A binder for this site on the DUF6922 domain-containing protein from Chloroflexota faces a mixed chemical problem. Aromatic and aliphatic side chains lie among charged ones, partly on helices and partly on loops that offer backbone groups for hydrogen bonding. Covering the nonpolar surface releases water, but any polar group buried along with it needs a new partner.

The target sequence is MSPTANTAGEAAPPDDDLPLTPNGIPVSLRPCFQEYTLEKLDPERDAFTVIERTLARGNRRELRWLFARYGRERLAEWVRQAGWYLLPKRRFHLWRAYFDIHDYRRNPLGHGVWPY

The starting design, a 94-residue minibinder, is QGPLSQAQKAAILKAANKNSPEPKRSVLILRFLKHQFDRLLLQARMGEKIFIPEIVEKDGKKYVQYGEGLSLELAEKDEKTFRKMAKVFLAELQ

In silico complex, binder last:
């Protein structure tokens, strides 16, 4: 697998093998977004969720798109800050190794505790 | 207890949307909302815009809106717990 991405932040061009919604989200990702209307997702406004769901369950083509759209640096920071908490354990450790991450966030709450 | 997987989140939403008897439904909804608050904290700490969950009332029923187009009906007995969670959440955003 070679999820090569351009420098961070550039949108990928449409891929003939990967149909996109009008806003530029792969249509094949729909099963990962069942509580949403996929066509209403915006790649920048909803980047956090798109990154989460694609890193968690995306196939090779969807991951290539993801890296091209958001860039390696942004995806690595997402994994560092949110991956341990939000990704399946096996996927988190795969991405942590891929990005060579040594320090990562574990606890969303700093000093608080939930009331129940 | 650790973080919820995507499959666990989907199962919780499905069970909560069934006509689950109380208190099982309350436990599921509150657990789901806790996860949503945790997720929003992570999102906010990365400097991204977030939707701050709030109670909205429609047709005599109360809902928690936890995102654009995302809401869940909230039982009256759970409103106090939700408001406590929201207070913890806002304090953590400072």
């Amino acid at each position: 697998m070679s999820p090569t991405a351009n420098t961070a932040g550039e949108a990928a061009p449409p891929d003939d093998d990967l149909p996109l919604t009008p806003n530029g989200i792969p249509v094949s990702l729909r099963p990962c977004f069942q509580e949403y209307t996929l066509e209403k997702l915006d790649p920048e406004r909803d980047a956090f969720t798109v990154i989460e769901r694609t890193l968690a369950r995306g196939n090779r083509r969807e991951l290539r798109w993801l890296f091209a759209r958001y860039g390696r640096e942004r995806l690595a920071e997402w994994v560092r800050q949110a991956g341990w908490y939000l990704l399946p354990k096996r996927r988190f450790h795969l991405w942590r190794a891929y990005f060579d991450i040594h320090d990562y966030r574990r606890n969303p709450l700093g000093h608080g505790v939930w009331p129940y | 207890q650790g973080p919820l997987s995507q499959a666990q989140k989907a199962a919780i939403l499905k069970a909560a949307n069934k006509n689950s008897p109380e208190p099982k439904r309350s436990v599921l909804i509150l657990r789901f909302l806790k996860h949503q608050f945790d997720r929003l904290l992570l999102q906010a700490r990365m400097g991204e815009k977030i939707f701050i969950p709030e109670i909205v009332e429609k047709d005599g029923k109360k809902y928690v809106q936890y995102g654009e187009g995302l809401s869940l009906e909230l039982a009256e007995k759970d409103e106090k717990t939700f408001r406590k969670m929201a207070k913890v959440f806002l304090a953590e955003l400072q």

All structures and effects described here come from modelling, and none has been tested in the laboratory. Each trial mutates the reference, meaning the best design so far, which at first is the starting design. Residues belong to the binder unless assigned to the target.

Trial 1 puts glutamate in place of Gln6, threonine in place of Asp38 and tryptophan in place of Glu92. In silico, these mutations should leave affinity about unchanged, and they are not kept. Glu6, on helix 1, gains a salt bridge to target Arg53 but sits near the like charge of target Glu35. Thr38, on helix 2, keeps the hydrogen bond to target Trp114 and loses the one to target Tyr85. Trp92, on helix 3, trades backbone hydrogen bonds for wider packing on the target's 109–114 loop. Gains and losses may cancel.

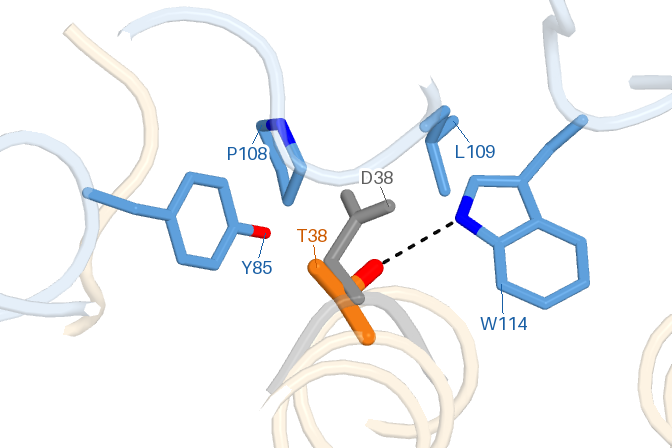
Threonine in place of Asp38 beside target Tyr85, Pro108 and Trp114, with the old side chain gray, the new one orange and target residues blue. Dashes in these pictures mark polar contacts in a single prediction; some don't hold up in repeat predictions, and the text doesn't count them.

In trial 2, leucine in place of Thr81 and arginine in place of Lys84 may render the binder about as potent as the reference, which stands. These helix 3 positions still rest on target Tyr116 and Pro115, respectively. The nonpolar parts of either pair of side chains seem adequate for these rings.

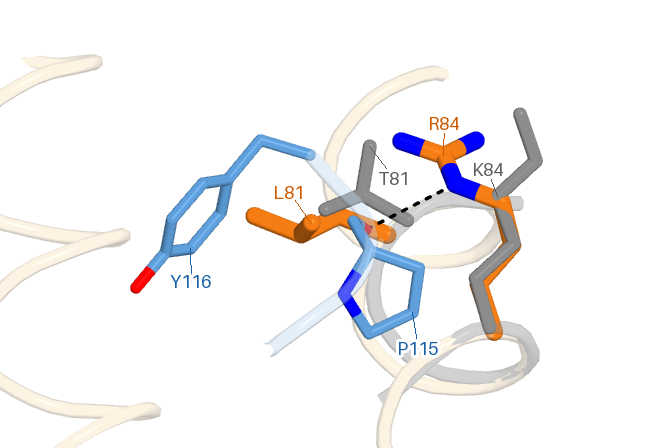
Leucine in place of Thr81 and arginine in place of Lys84, with target Pro115 and Tyr116.

Binding after trial 3, with glycine in place of Asp38 and leucine in place of Arg45, is predicted to be stronger. Gly38 gives up the hydrogen bonds to target Tyr85 and Trp114, but also removes a charge that is probably costly to bury among rings. Arg45, further along helix 2, bonded to the backbone of target Pro108 while lying near positively charged target Arg105; leucine packs against that arginine without repulsion. Lys34 also gains a hydrogen bond to the backbone of target Tyr116. Either mutation could be responsible, and both enter the new reference.

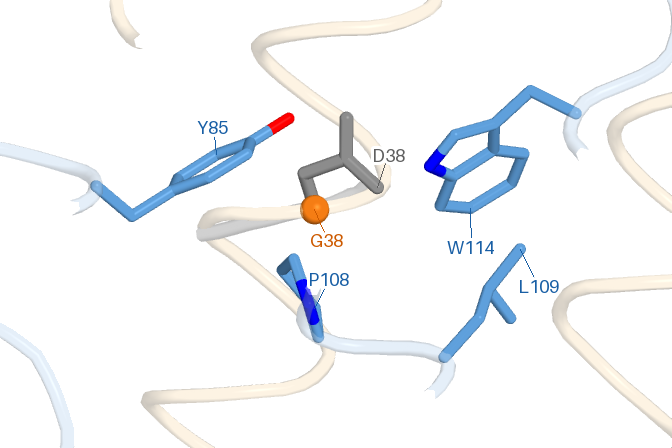
Glycine in place of Asp38, with target Tyr85, Pro108, Leu109 and Trp114.

Trial 4 combines phenylalanine in place of His35, alanine in place of Leu42 and histidine in place of Glu48. The combination is predicted to weaken the interaction greatly and is discarded. No reliable binding mode emerges, so only the old contacts offer clues. His35 lay against target Tyr85, and the loop residue Glu48 bonded to the backbone of target Phe48. Leu42 filled a hydrophobic patch formed by target Phe48, Ala82, Tyr85, Leu86 and Pro108, which alanine is probably too small to cover.

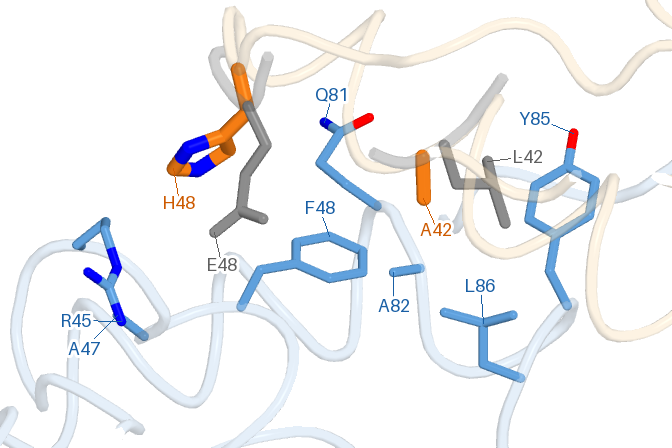
Alanine in place of Leu42 and histidine in place of Glu48, with target Phe48, Ala82, Tyr85 and Leu86.

Trial 5 places lysine in place of Arg31, tyrosine in place of Phe37 and glutamine in place of Glu48. In silico, affinity should fall steeply, and the reference stays. These conservative mutations leave the complex without a dependable model. Arg31 only grazed target Tyr116, but Phe37 packed on target Trp114, where an added hydroxyl might lack a partner. Glutamine might also accept the hydrogen bond from the backbone of target Phe48 less well than a carboxylate does.

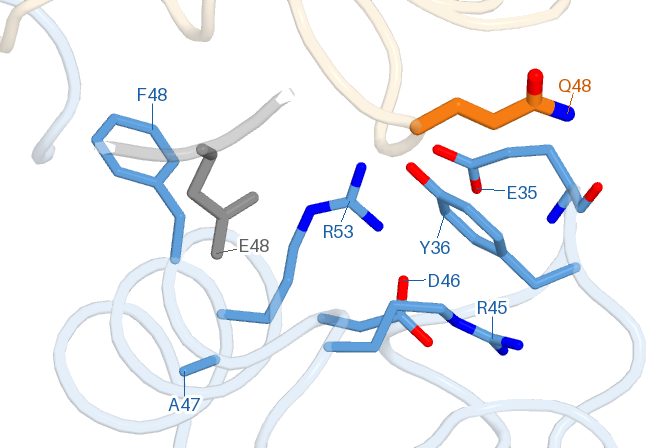
Glutamine in place of Glu48, laid onto the earlier design's pose, with target Asp46, Ala47 and Phe48.

In trial 6, phenylalanine in place of Leu30, valine in place of His35 and tyrosine in place of Glu92 may make the binder far less potent, so none is retained. Phe30 adds target Pro115 to its contact with target Tyr116, and Tyr92 reaches target Val113. However, the shorter Val35 nearly loses target Tyr85, and Lys34, Leu41 and Leu45 each give up a contact. Extra aromatic surface apparently does not offset a looser fit along helix 2.

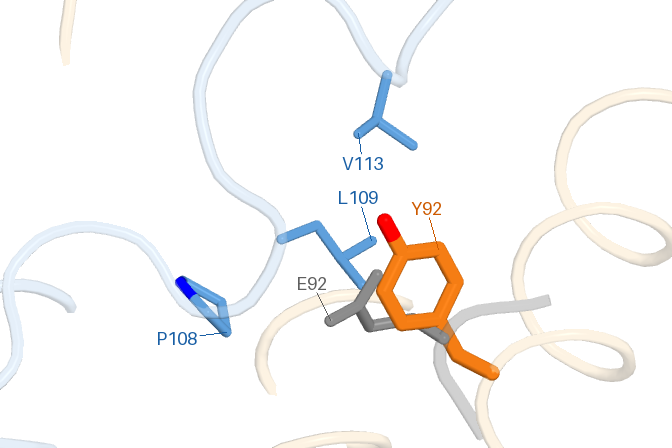
Tyrosine in place of Glu92, with target Pro108, Leu109 and Val113.

Binding after trial 7, with valine in place of Gln43 and arginine in place of Met46, is expected to be weaker, and the reference holds. Both positions still touch target Phe48, but the binder shifts. Met46, at the end of helix 2, also reached target Glu77, Trp78 and Gln81, and arginine loses these contacts. A flexible nonpolar chain seems to suit this surface better than a charged one.

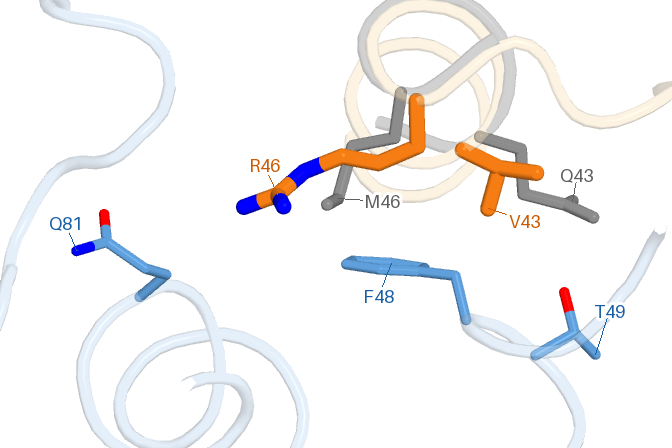
Arginine in place of Met46 and valine in place of Gln43, with the old binder laid onto the new pose, near target Phe48, Thr49 and Gln81.

Trial 8 tests leucine in place of Pro3 and glutamate in place of Gly38. The pair substantially weakens the modelled interaction and is dropped. Leu3, in the N-terminal loop, keeps target Tyr85 but loses target Trp84. Glu38 bonds to target Trp114, while Lys34 loses its backbone hydrogen bond and Leu41 leaves target Pro108. A long acidic side chain may disturb its neighbours more than its own hydrogen bond repays.

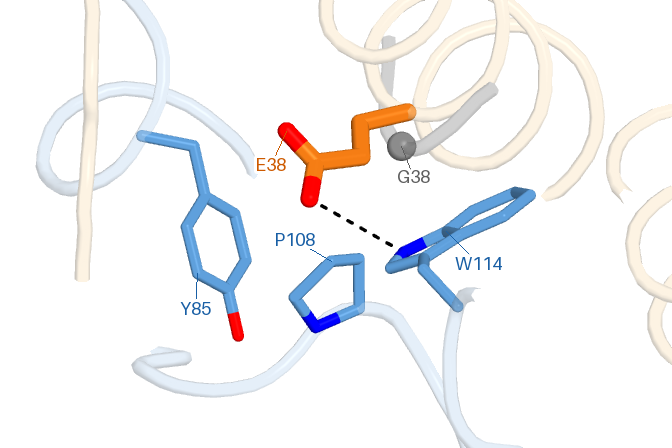
Glutamate in place of Gly38, with target Tyr85, Pro108 and Trp114.

Trial 9 introduces serine in place of Val27 and methionine in place of Leu42. In silico, these should lower affinity sharply, and neither is kept. The binder docks differently: position 27 loses its backbone hydrogen bond to target Tyr116, and Met42 lies on target Leu94, Trp95 and Tyr98, away from the original patch. That patch may need leucine's branched shape as well as its hydrophobicity, although Ser27 could share the blame.

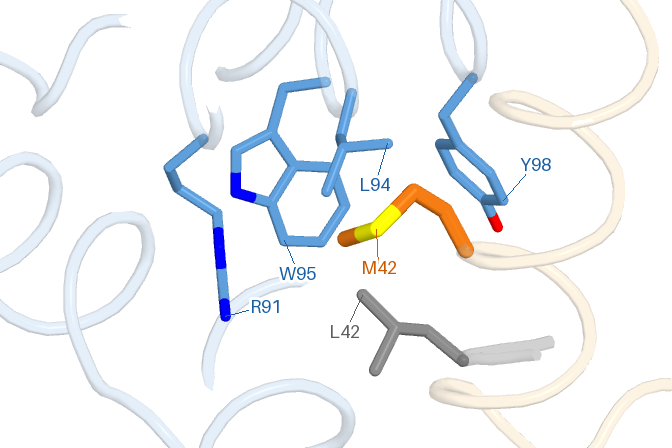
Methionine in place of Leu42, with the old binder laid onto the new pose, near target Leu94, Trp95 and Tyr98.

In trial 10, arginine in place of Gln43 and alanine in place of Met85 may render the binder less potent than the reference, which remains. Arg43 still meets target Phe48. On helix 3, Met85 covered target Trp114 and Pro115, whereas alanine reaches only the tryptophan. The binder moves and Leu41 loses target Leu109 and Trp114, suggesting that methionine helps seat this loop.

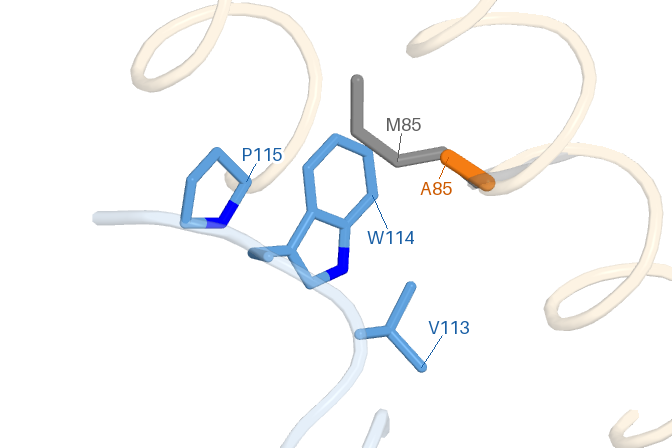
Alanine in place of Met85, with target Val113, Trp114 and Pro115.

Binding after trial 11, with leucine in place of Pro3 and alanine in place of Val88, is predicted to be much weaker, and both are rejected. Leu3 again misses target Trp84, and the shortened side chain on helix 3 no longer reaches target Leu109. Gln6 gains a hydrogen bond to target Arg57, but that apparently cannot make up for the thinner nonpolar packing.

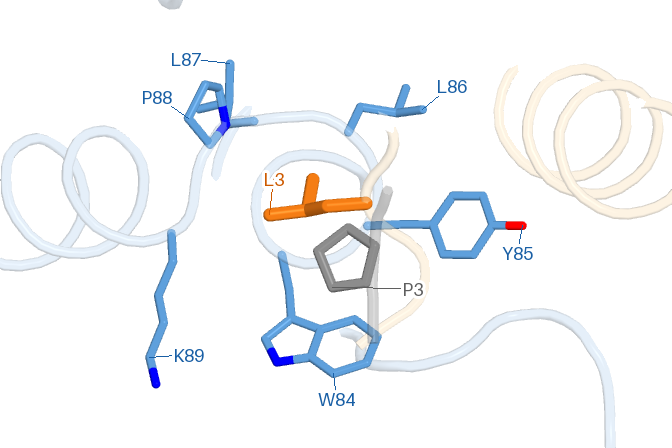
Leucine in place of Pro3, with target Trp84, Tyr85 and Leu86.

Trial 12 joins valine in place of Leu30, glutamine in place of Arg39 and methionine in place of Leu42. The set is expected to weaken the interaction severely and goes no further. The model finds no convincing placement. Leu30 lay on target Tyr116, while Arg39 packed on target Phe48 and Leu86, hydrogen-bonded to target Thr49 and paired with target Glu52. Neutral glutamine cannot supply that salt bridge, and methionine at 42 again accompanies loss of the original binding mode.

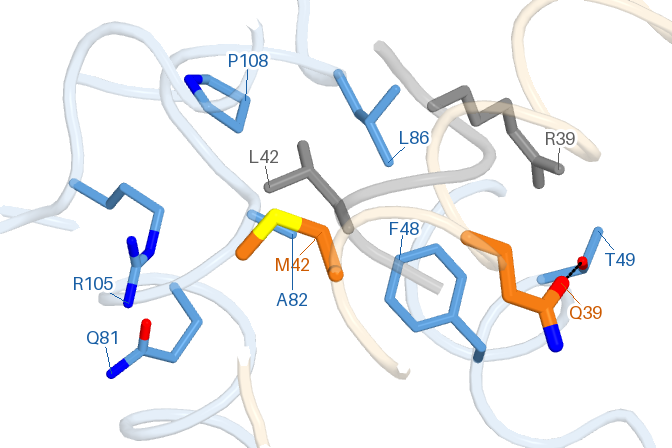
Methionine in place of Leu42 and glutamine in place of Arg39, with target Phe48, Thr49, Ala82 and Leu86.

Trial 13 uses alanine in place of Phe37, histidine in place of Arg39 and isoleucine in place of Leu41. In silico, affinity should drop greatly, so the reference is unchanged. The binder's position is again uncertain. Alanine removes the ring that met target Trp114, and histidine lacks arginine's reach and dependable charge. Isoleucine branches closer to the backbone than leucine, which may spoil the fit to target Pro108, Leu109 and Trp114. Any of the three could matter.

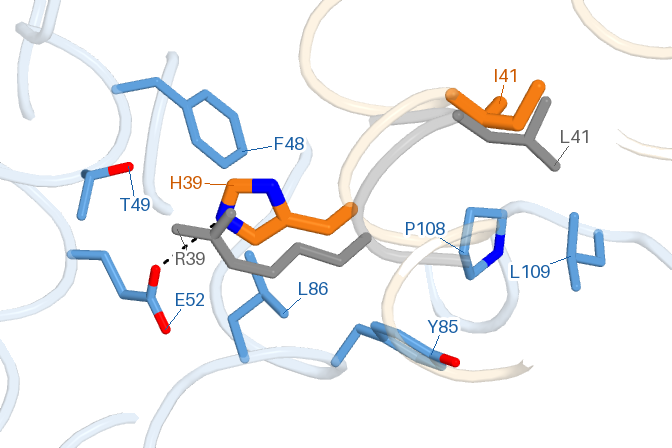
Histidine in place of Arg39 and isoleucine in place of Leu41, with target Thr49, Glu52, Pro108 and Leu109.

In trial 14, serine in place of Ala7, glutamate in place of Val27 and lysine in place of His35 may render the binder more potent than the reference. Position 7 has no lasting target contact either way. Glu27, early in helix 2, packs on target Tyr116, where Val27 made a backbone hydrogen bond. Lys35 preserves the packing on target Tyr85 and adds a hydrogen bond to its backbone, as suits a long chain ending in an amino group. That bond is a plausible but unisolated cause, and all three mutations pass into the new reference.

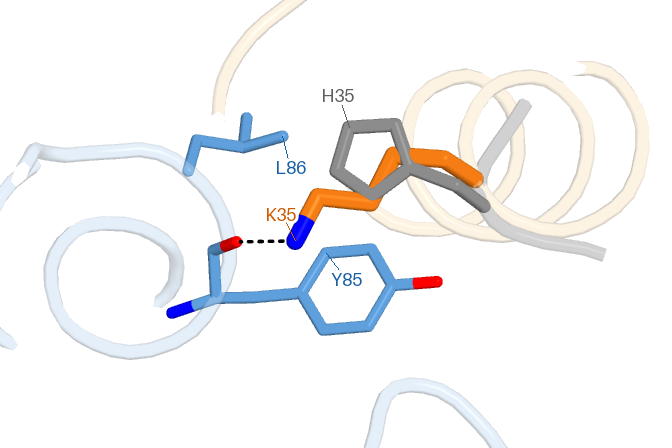
Lysine in place of His35, with target Tyr85 and Leu86.

Binding after trial 15, with glutamate in place of Gly38 and asparagine in place of Gly69, is computed to be far weaker, and the pair is set aside. Glu38 now touches target Leu109 without a hydrogen bond, and the loop residue Asn69 meets target Tyr36. Lys34, Lys35 and Leu41 all lose contacts, consistent with glutamate crowding the face of helix 2.

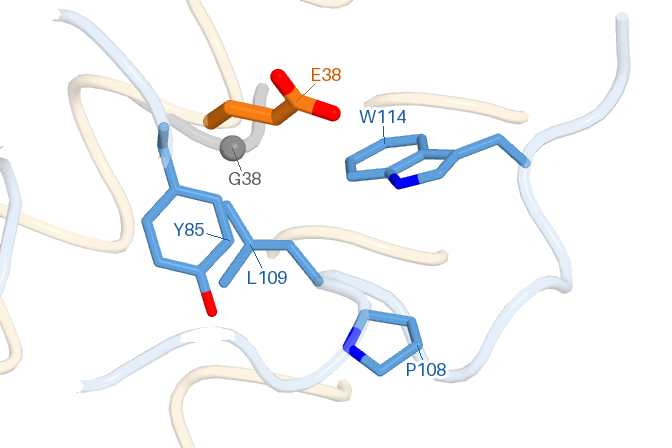
Glutamate in place of Gly38, with target Tyr85, Pro108, Leu109 and Trp114.

Trial 16 brings arginine in place of Leu45, aspartate in place of Glu68 and asparagine in place of Gly69. Together they weaken the predicted interaction and are not adopted. Arg45 regains its hydrogen bond to the backbone of target Pro108, along with its proximity to target Arg105. Repulsion may explain the decline, but the two loop mutations, which make almost no target contact, could act through the binder's own conformation.

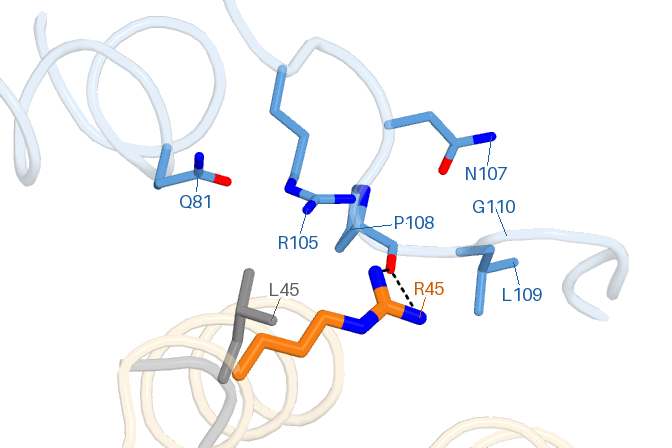
Arginine in place of Leu45, with target Arg105, Pro108 and Leu109.

Trial 17 has glutamate in place of Gly38, arginine in place of Leu45 and asparagine in place of Gly69. In silico, these should lower affinity greatly, and the reference stays. Glu38 bonds to target Tyr85 and Trp114 much as the original aspartate did, but Lys35 loses target Tyr85 altogether. Arg45 again faces target Arg105, and Asn69 makes no stable contact. The added hydrogen bonds seem not to pay for burying charge and displacing a neighbour.

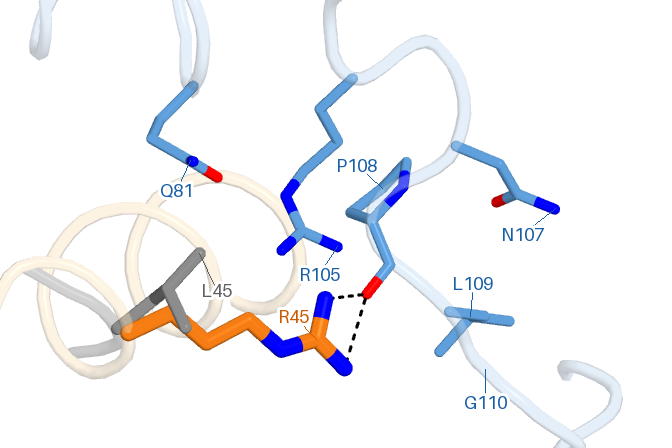
Arginine in place of Leu45, with target Gln81, Arg105 and Pro108.

In trial 18, asparagine in place of Met46 and leucine in place of Glu92 may leave the binder much less potent, and neither is carried forward. The binder shifts, and Asn46, like arginine before it, retains only target Phe48. Leu92 packs on target Val113 and Trp114 but cannot reproduce glutamate's hydrogen bonds to the backbone of target Gly110, His111 and Gly112. Since tryptophan at 92 was tolerated in trial 1, losing methionine may be the larger cost.

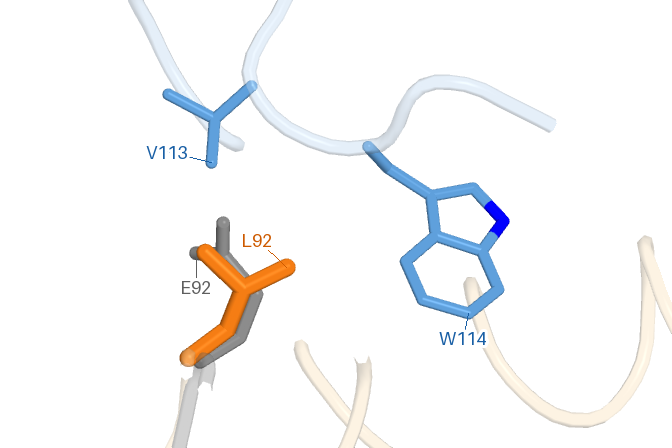
Leucine in place of Glu92, with the old binder laid onto the new pose, near target Val113 and Trp114.

Binding after trial 19, with alanine in place of Gln6 and asparagine in place of Gly69, is predicted to be much weaker, so the reference stands. Gln6 only brushed target Glu35, neither new residue holds a target contact, and Leu70 loses its packing on that glutamate. These small changes do not explain so large an effect. Every variant carrying Asn69 fares worse, hinting that the loop needs glycine's conformational freedom.

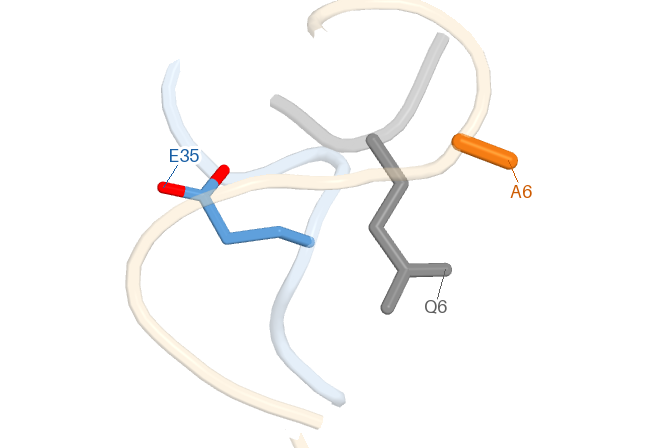
Alanine in place of Gln6, with target Glu35.

The best design is therefore that of trial 14, carrying Ser7, Glu27, Lys35, Gly38 and Leu45, and it is predicted to bind far better than the starting design.

Its sequence is QGPLSQSQKAAILKAANKNSPEPKRSELILRFLKKQFGRLLLQALMGEKIFIPEIVEKDGKKYVQYGEGLSLELAEKDEKTFRKMAKVFLAELQ

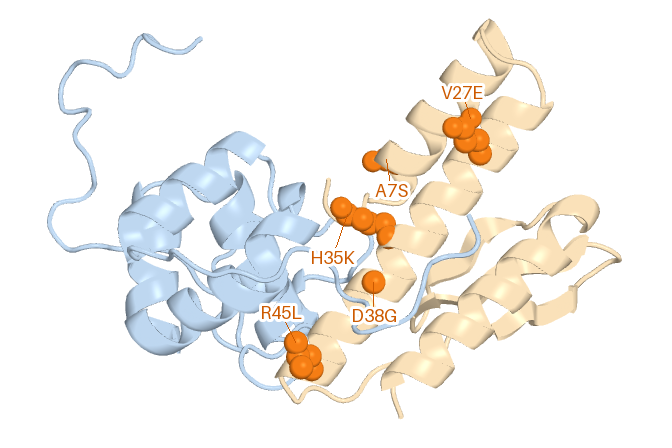
The whole final complex, with the target pale blue, the binder pale orange and the side chains that differ from the start as orange spheres.

The predictions favor an interface carried by helix 2, although the mutations always came in groups and individual roles remain inferences. Leu42 supplies a branched hydrophobe for the patch around target Phe48 and Tyr85, Met46 extends the packing to target Trp78, and Arg39 provides a long cation for target Glu52. Phe37 and Leu41, supported by Met85 and Val88 on helix 3, give the target's Trp114 loop nonpolar cover. Lys34, Lys35, Glu48 and Glu92 make hydrogen bonds to the target's backbone, while positions 81 and 84 tolerate some variation.

The models also favor minimal bulk at 38, an uncharged side chain at 45 beside target Arg105, and keeping Pro3 and Gly69. They argue against glutamate at 38, polar residues at 46, replacing Leu42 or Arg39, and shortening the hydrophobic side chains that cradle the target's loop. At this site, a new hydrogen bond appears worthwhile only when the packing around it survives.